User: A phenylalanine on a helix, beside a strand open to pairing, marks this site on a thioesterase from Alcaligenaceae.

The target sequence is MDNFCLPADLAGSFSNGIHSFSFAMRWGDMDMLGHLNNTVYFRAMEEARIEFINAIRPYFEAGTGVVVGHLSCDFLRPMNYPGNALVMHELTRIGRSSMEHKITIEKEGEPGVVYASARSVLVLSNLATGRSCSWSEQMREVIQQLFSQD

The starting 93-residue minibinder is GTVTVEVTVDSENGIVTVKVTVDDEGDHSEVDQEFNYWDIRSMEVTVYQDGLTVKVEVERDLDEGTLTVTVYVDKEKNGVLDPDPIAVIVLHQ

Structure prediction before any mutation:
Amino acid sequence: MDNFCLPADLAGSFSNGIHSFSFAMRWGDMDMLGHLNNTVYFRAMEEARIEFINAIRPYFEAGTGVVVGHLSCDFLRPMNYPGNALVMHELTRIGRSSMEHKITIEKEGEPGVVYASARSVLVLSNLATGRSCSWSEQMREVIQQLFSQD
Amino acid sequence: GTVTVEVTVDSENGIVTVKVTVDDEGDHSEVDQEFNYWDIRSMEVTVYQDGLTVKVEVERDLDEGTLTVTVYVDKEKNGVLDPDPIAVIVLHQ
């Protein structure tokens, strides 16, 4: 029985089962009011999920991939430059073909201050047909182990 | 009172811009925000700003080649979205 091992380059990205991704804001990311453009939040969430999806990609069958089936986001307060947005993913559900995360976006240095709250549904899909595919038992175990890391 | 909504879609960059204003006897409230929907089949965004709650739904139908943008607001500024949308925009790609 093979055991999942967290890749060494991701060892610092998980704490108590939560994946954290630091996104450095740039001055040009601000709108005319000096607030982080909402489109940048989506880019930061995308970069975060690519990091943990790449950790499970070796277990995918050829021709399959993960797509975003649904994303909801509440923009609660404006974030200002300078600093880093901290994107945190917590796994909340593994379905037959999907995994769902609660996403919290804070600003580094301001713990507990939530700027945006989101939820994603990621779907394993046949990339040629667009149809959903079931997780294998191995993939389900790997996903659960990944989001159980200390 | 007066409620206005403006929806702009930049389909080349996958951006929806939504501006909602609610003006009631000089009590003006406004949300003017943009969202990137590229690579997302179904998107639902809620913005809490300036006393307003605005919800934007963006749905891509790949079989029909359409993009649907639906906008809701709490016209009473009470945090409870009106059950009927203030805009439904359907674009054919």

How do they meet?

Advisor: The binder's fourth strand pairs with the target's strand from G69 to F75, while its third lies against the target helix bearing N38, T39 and that phenylalanine, F42. All structures and binding changes here are computed, not measured. Each design mutates the best binder so far, called the template.

User: Binder Q33, on the third strand, hydrogen-bonds to target N38. What is the expected outcome of Q33->L?

Advisor: Binding is predicted to improve, and L33 enters the template. Leucine only grazes target N38, so the hydrogen bond seems dispensable, though the contacts don't explain the gain.

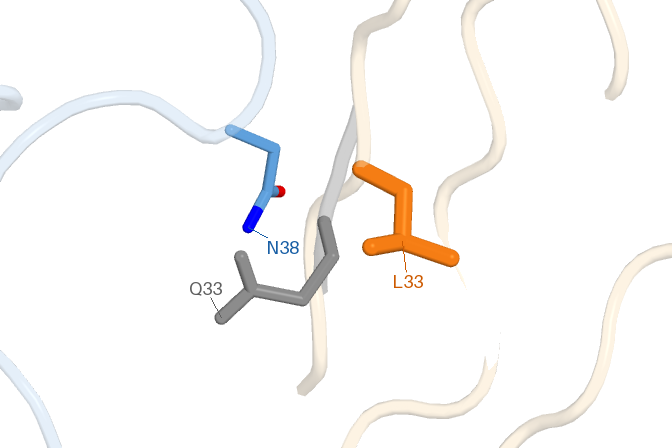
Q33->L beside target N38, with the old side chain gray, the new one orange and target residues blue. Each close-up shows one of several predicted models, with close polar atoms joined by dashes; some don't hold up in repeat predictions, and the text doesn't count them.

User: On the fourth strand, M43 rests on target F42, and V45 on target F42 and F75. With M43->I and V45->N, binding about equals the template's: true or false?

Advisor: False; predicted binding is far worse, with no reliable placement of the binder. A polar asparagine probably suits those rings poorly, but the isoleucine may share the blame.

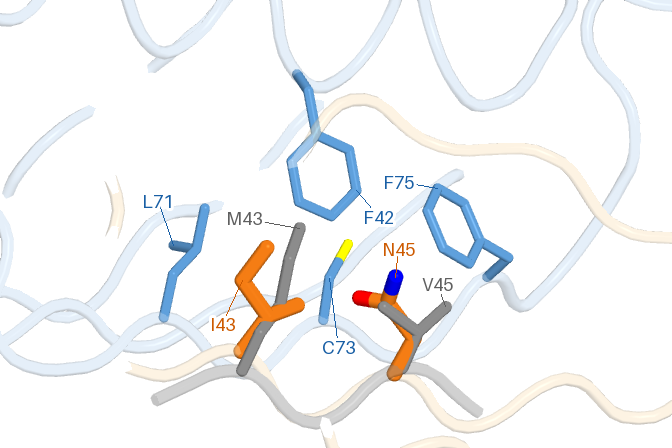
M43->I and V45->N with target F42, L71, C73 and F75.

User: Binder E44 pairs its backbone with target L71 and C73 and touches target S72. Which way does E44->S move binding?

Advisor: Neither way appreciably, by prediction, so the template stays. Serine makes the same contacts, suggesting that the pairing doesn't need glutamate's charge or length.

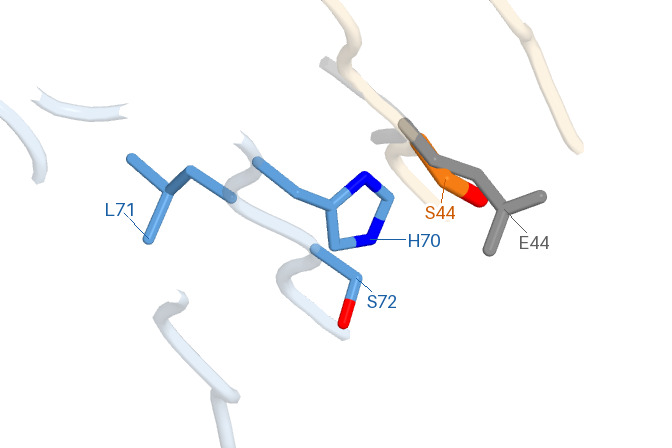
E44->S with target H70, L71 and S72.

User: The backbone of binder E34 hydrogen-bonds to target T39. Will E34->D, with E44->G in the paired strand, engage the target more strongly?

Advisor: No, less strongly in the model. D34 merely brushes target N37, N38 and T39. G44 still pairs but leaves target S72, and binder Y48 loses its backbone bond to target F75. Flexible glycine may loosen the strand, though this design doesn't isolate it.

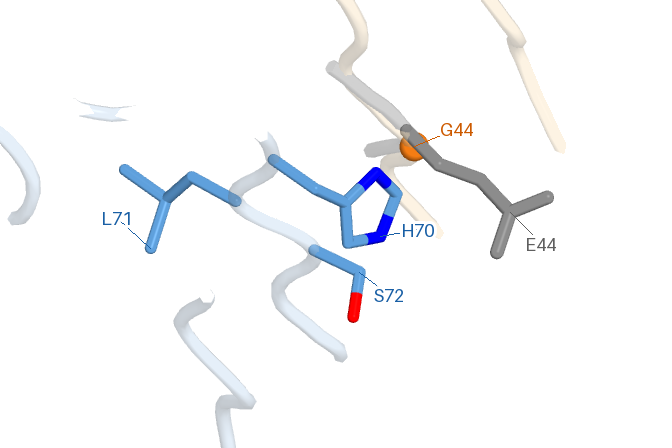
E44->G with target H70, L71 and S72.

User: F35, on the third strand, lies against target F42. Does F35->T leave binding unchanged?

Advisor: No, predicted binding goes down. Threonine still reaches target F42, but a small, polar side chain is probably a poorer partner for that ring.

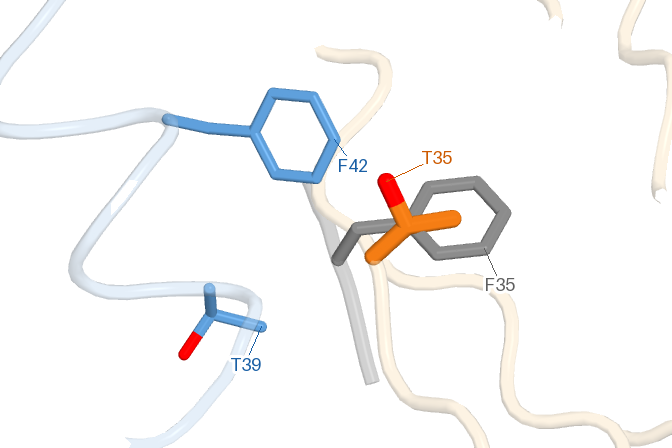
F35->T with target T39 and F42.

User: Binder loop residue R41 hydrogen-bonds to the backbones of target V68 and G130. Y48, on the fourth strand, pairs with target F75 and leans on target L76. What should R41->E with Y48->W do?

Advisor: They are expected to diminish binding. E41 loses both bonds and only skims target V68 and G69, while W48 keeps its pairing but leaves target L76. Binder S42 also trades packing against target H70 for a bond to target G69. Either mutation could be responsible.

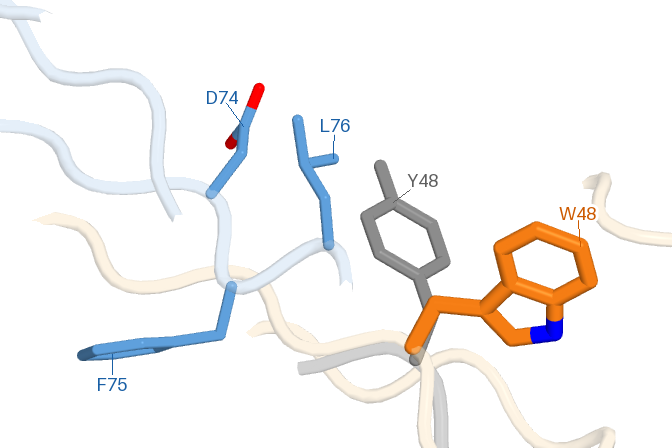
Y48->W with target D74, F75 and L76.

User: Binder E34 bonds to target T39, and V47, on the fourth strand, touches target F75. E34->D with V47->L binds about as well as the template: true or false?

Advisor: True; predicted binding is about equal, and neither is kept. D34 retains the backbone-to-backbone bond with target T39, and L47 still covers target F75. This hints that glycine was the costlier mutation when it accompanied E34->D.

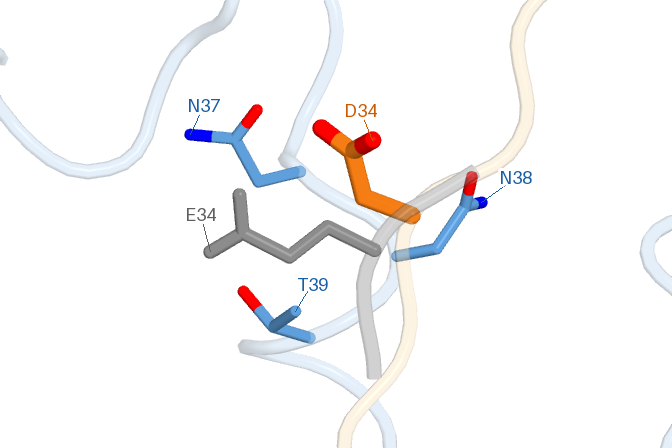
E34->D with target N37, N38 and T39.

User: Binder M43 sits against target F42, while loop residue G51 has no lasting target contact. In which direction do M43->Y and G51->D take binding?

Advisor: Sharply upward in the prediction, and both join the template. Y43 lies on target F42, D51 makes no lasting contact, and binder I40 now also reaches target H70. Ring against ring is the likeliest explanation, although tyrosine is not tested alone.

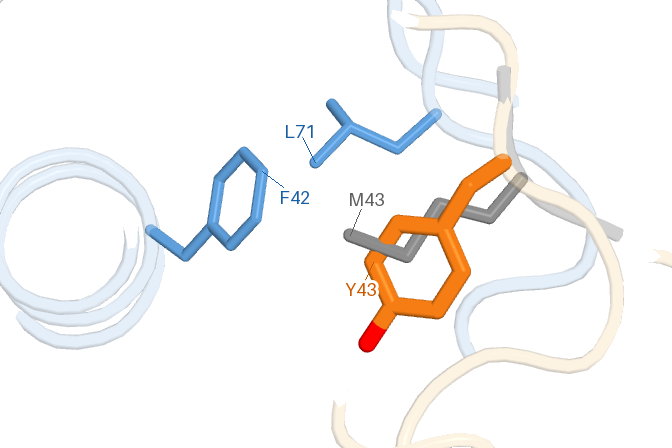
M43->Y with target F42 and L71.

User: From its loop, binder I40 nestles against target V68, H70 and L71, while E44 pairs with target L71 and C73. Will I40->L with E44->D strengthen binding?

Advisor: No, it is expected to be far weaker, and no dependable arrangement emerges. Leucine may fit the patch differently, and aspartate generally favors strands less than glutamate does.

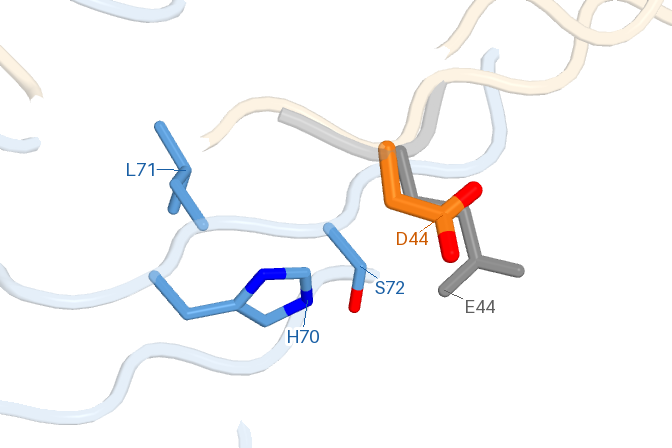
E44->D with target H70, L71 and S72.

User: Binder S42 touches and hydrogen-bonds to target H70 and pairs with target L71. Its neighbor Y43 covers target F42. Do S42->D and Y43->F leave binding as it is?

Advisor: No, computed binding falls steeply, and the binder's position becomes uncertain. A larger, charged residue may not fit where serine meets the histidine, but losing the tyrosine hydroxyl could also matter.

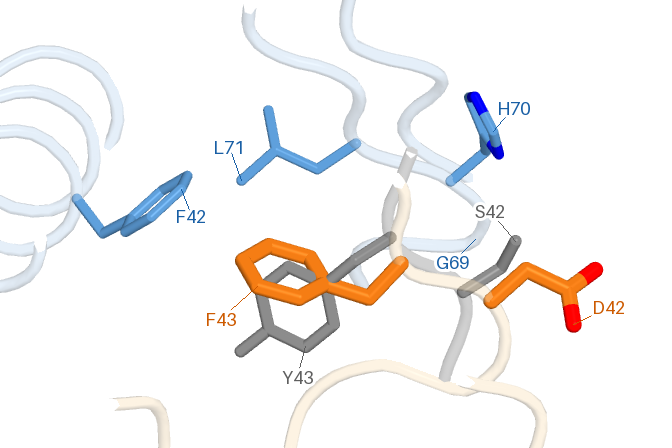
S42->D and Y43->F with target F42, G69, H70 and L71.

User: On the third strand, D32 grazes target N38, and L33 now rests against it. What outcome is expected from D32->Y with L33->V?

Advisor: Predicted binding is much diminished. The modelled complex is too uncertain to show why, though added bulk at 32 or shorter reach at 33 could disturb the fit against the helix.

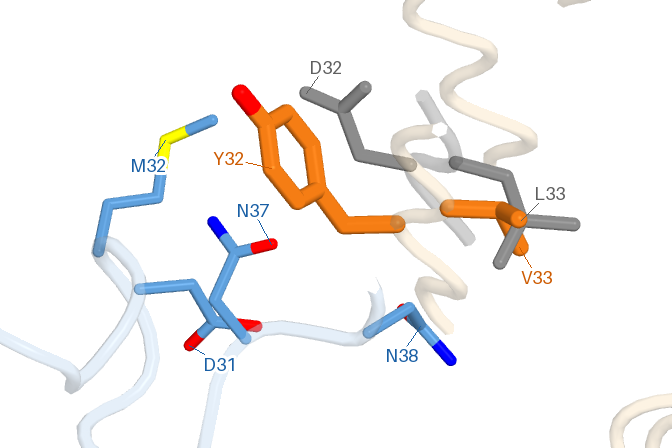
D32->Y and L33->V with target D31, M32, N37 and N38.

User: Binder E34 now bonds through its backbone to target N38 and touches target T39. Binder Y48 pairs with target F75 and lies against target D74 and L76. E34->R with Y48->D matches the template: true or false?

Advisor: False; it is predicted to bind far worse. R34 keeps the same contacts, while D48 keeps only the pairing. New contacts from binder Q49 to target F75, L76 and R77 don't compensate. Losing the ring and placing an acid near target D74 plausibly hurts, as might the charge reversal at 34.

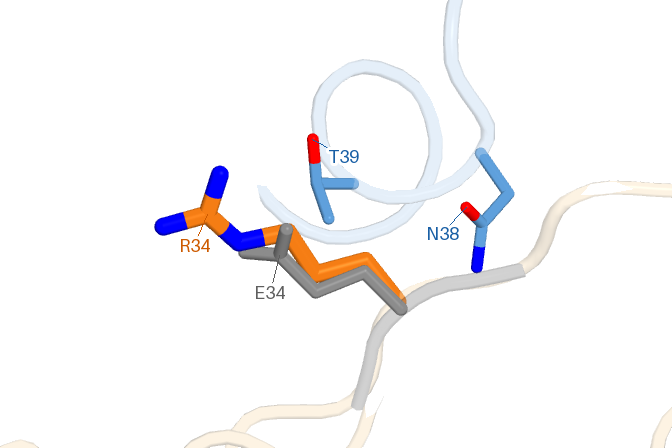
E34->R with target N38 and T39.

User: Neither T53, on the binder's fifth strand, nor L62, in a loop, touches the target consistently. Which way does binding go with T53->I and L62->P?

Advisor: Upward, by prediction, so the template takes both. Neither new residue holds a target contact, leaving the gain unexplained by the interface. Isoleucine favors strands and proline stiffens loops, so the fold may be steadier.

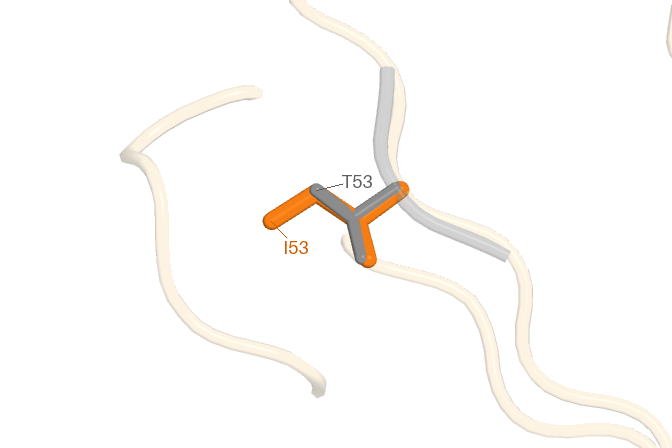
T53->I, with no target residue near enough to draw.

User: Binder D32 just brushes target N38, and I40 sits against target V68, H70 and L71. Will D32->E with I40->L give a tighter hold?

Advisor: No, a much weaker one in the model. E32 still only brushes target N38, while L40 keeps target V68 and L71 but loses H70. Both designs containing L40 fare badly, suggesting that isoleucine's shape matters, though each carries a second mutation.

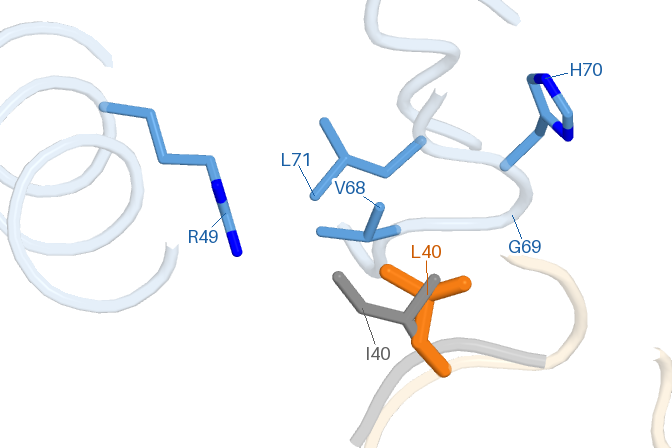
I40->L with target R49, V68, G69, H70 and L71.

User: Binder E34 meets target N38 and T39, and Y43 now spans target F42 and L71. Is binding unchanged by E34->F with Y43->V?

Advisor: No, predicted binding drops greatly. F34 loses the bond to target N38, binder L33 slips off that residue, and V43 reaches target F42 but not L71. Binder F35, S42 and T46 gain contacts without rescuing it. Valine probably underfills the tyrosine's space, though the loss at the helix may count too.

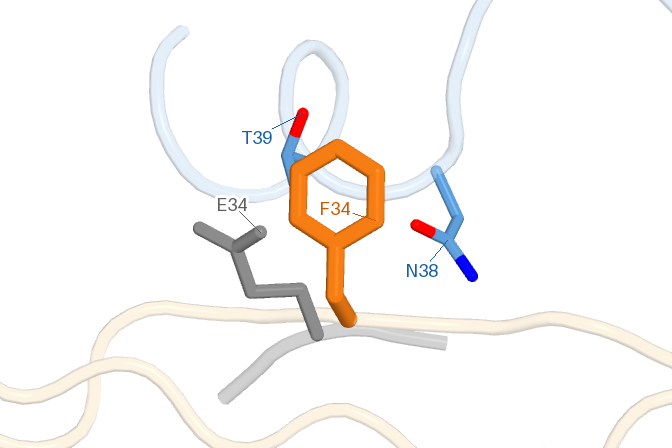
E34->F with target N38 and T39.

User: Binder E34 bonds to target N38 and touches target T39, while F35 only skims target F42. What is the likely outcome of E34->M with F35->I?

Advisor: Predicted binding is far weaker. M34 keeps both contacts, and I35 has no lasting one. So small a contact change hardly explains the drop, but alongside F35->T it suggests the ring is useful, perhaps within the binder's own fold.

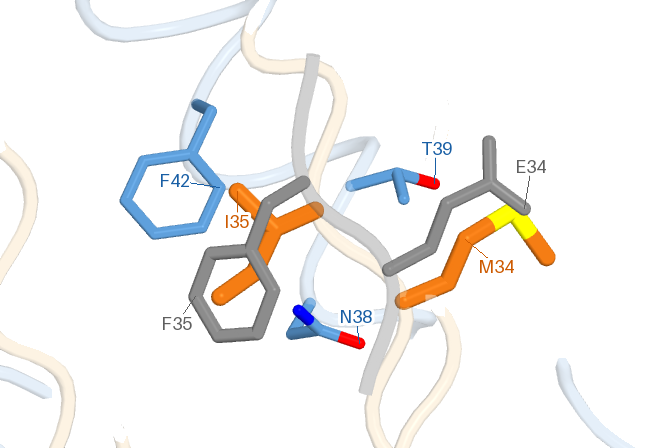
E34->M and F35->I with target N38, T39 and F42.

User: Which design comes out best overall?

Advisor: The one carrying Q33->L, M43->Y, G51->D, T53->I and L62->P. It is predicted to bind far better than the start, with a confidently modelled interface.

Its sequence is GTVTVEVTVDSENGIVTVKVTVDDEGDHSEVDLEFNYWDIRSYEVTVYQDDLIVKVEVERDPDEGTLTVTVYVDKEKNGVLDPDPIAVIVLHQ

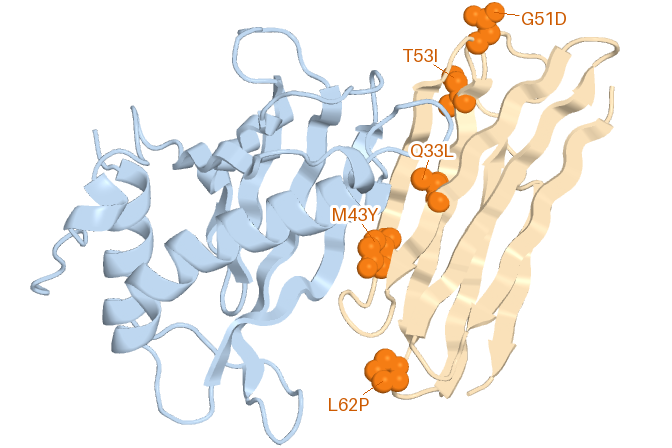
The final complex, with the target pale blue, the binder pale orange and side chains that differ from the start as orange spheres.

User: What does this target want from a binder?

Advisor: The predictions favor a strand whose backbone, at binder positions 42, 44, 46 and 48, pairs with target L71, C73 and F75. Along it, they favor serine at 42 for target H70, tyrosine at 43 for target F42 and L71, nonpolar residues at 45 and 47 for target F75, and tyrosine at 48 for target D74 and L76. Position 44 accepts glutamate or serine.

Around that strand, they favor isoleucine at 40 against target V68, H70 and L71, with leucine at 33, an acidic residue at 34 and phenylalanine at 35 toward the target helix. Binder I53 and P62 together appear to help from outside the interface.

The predictions argue against replacing the ring at 35. Less certainly, because these mutations came in pairs, they also disfavor glycine or aspartate in the pairing strand, a polar residue at 45, leucine at 40, and small branched side chains at 43.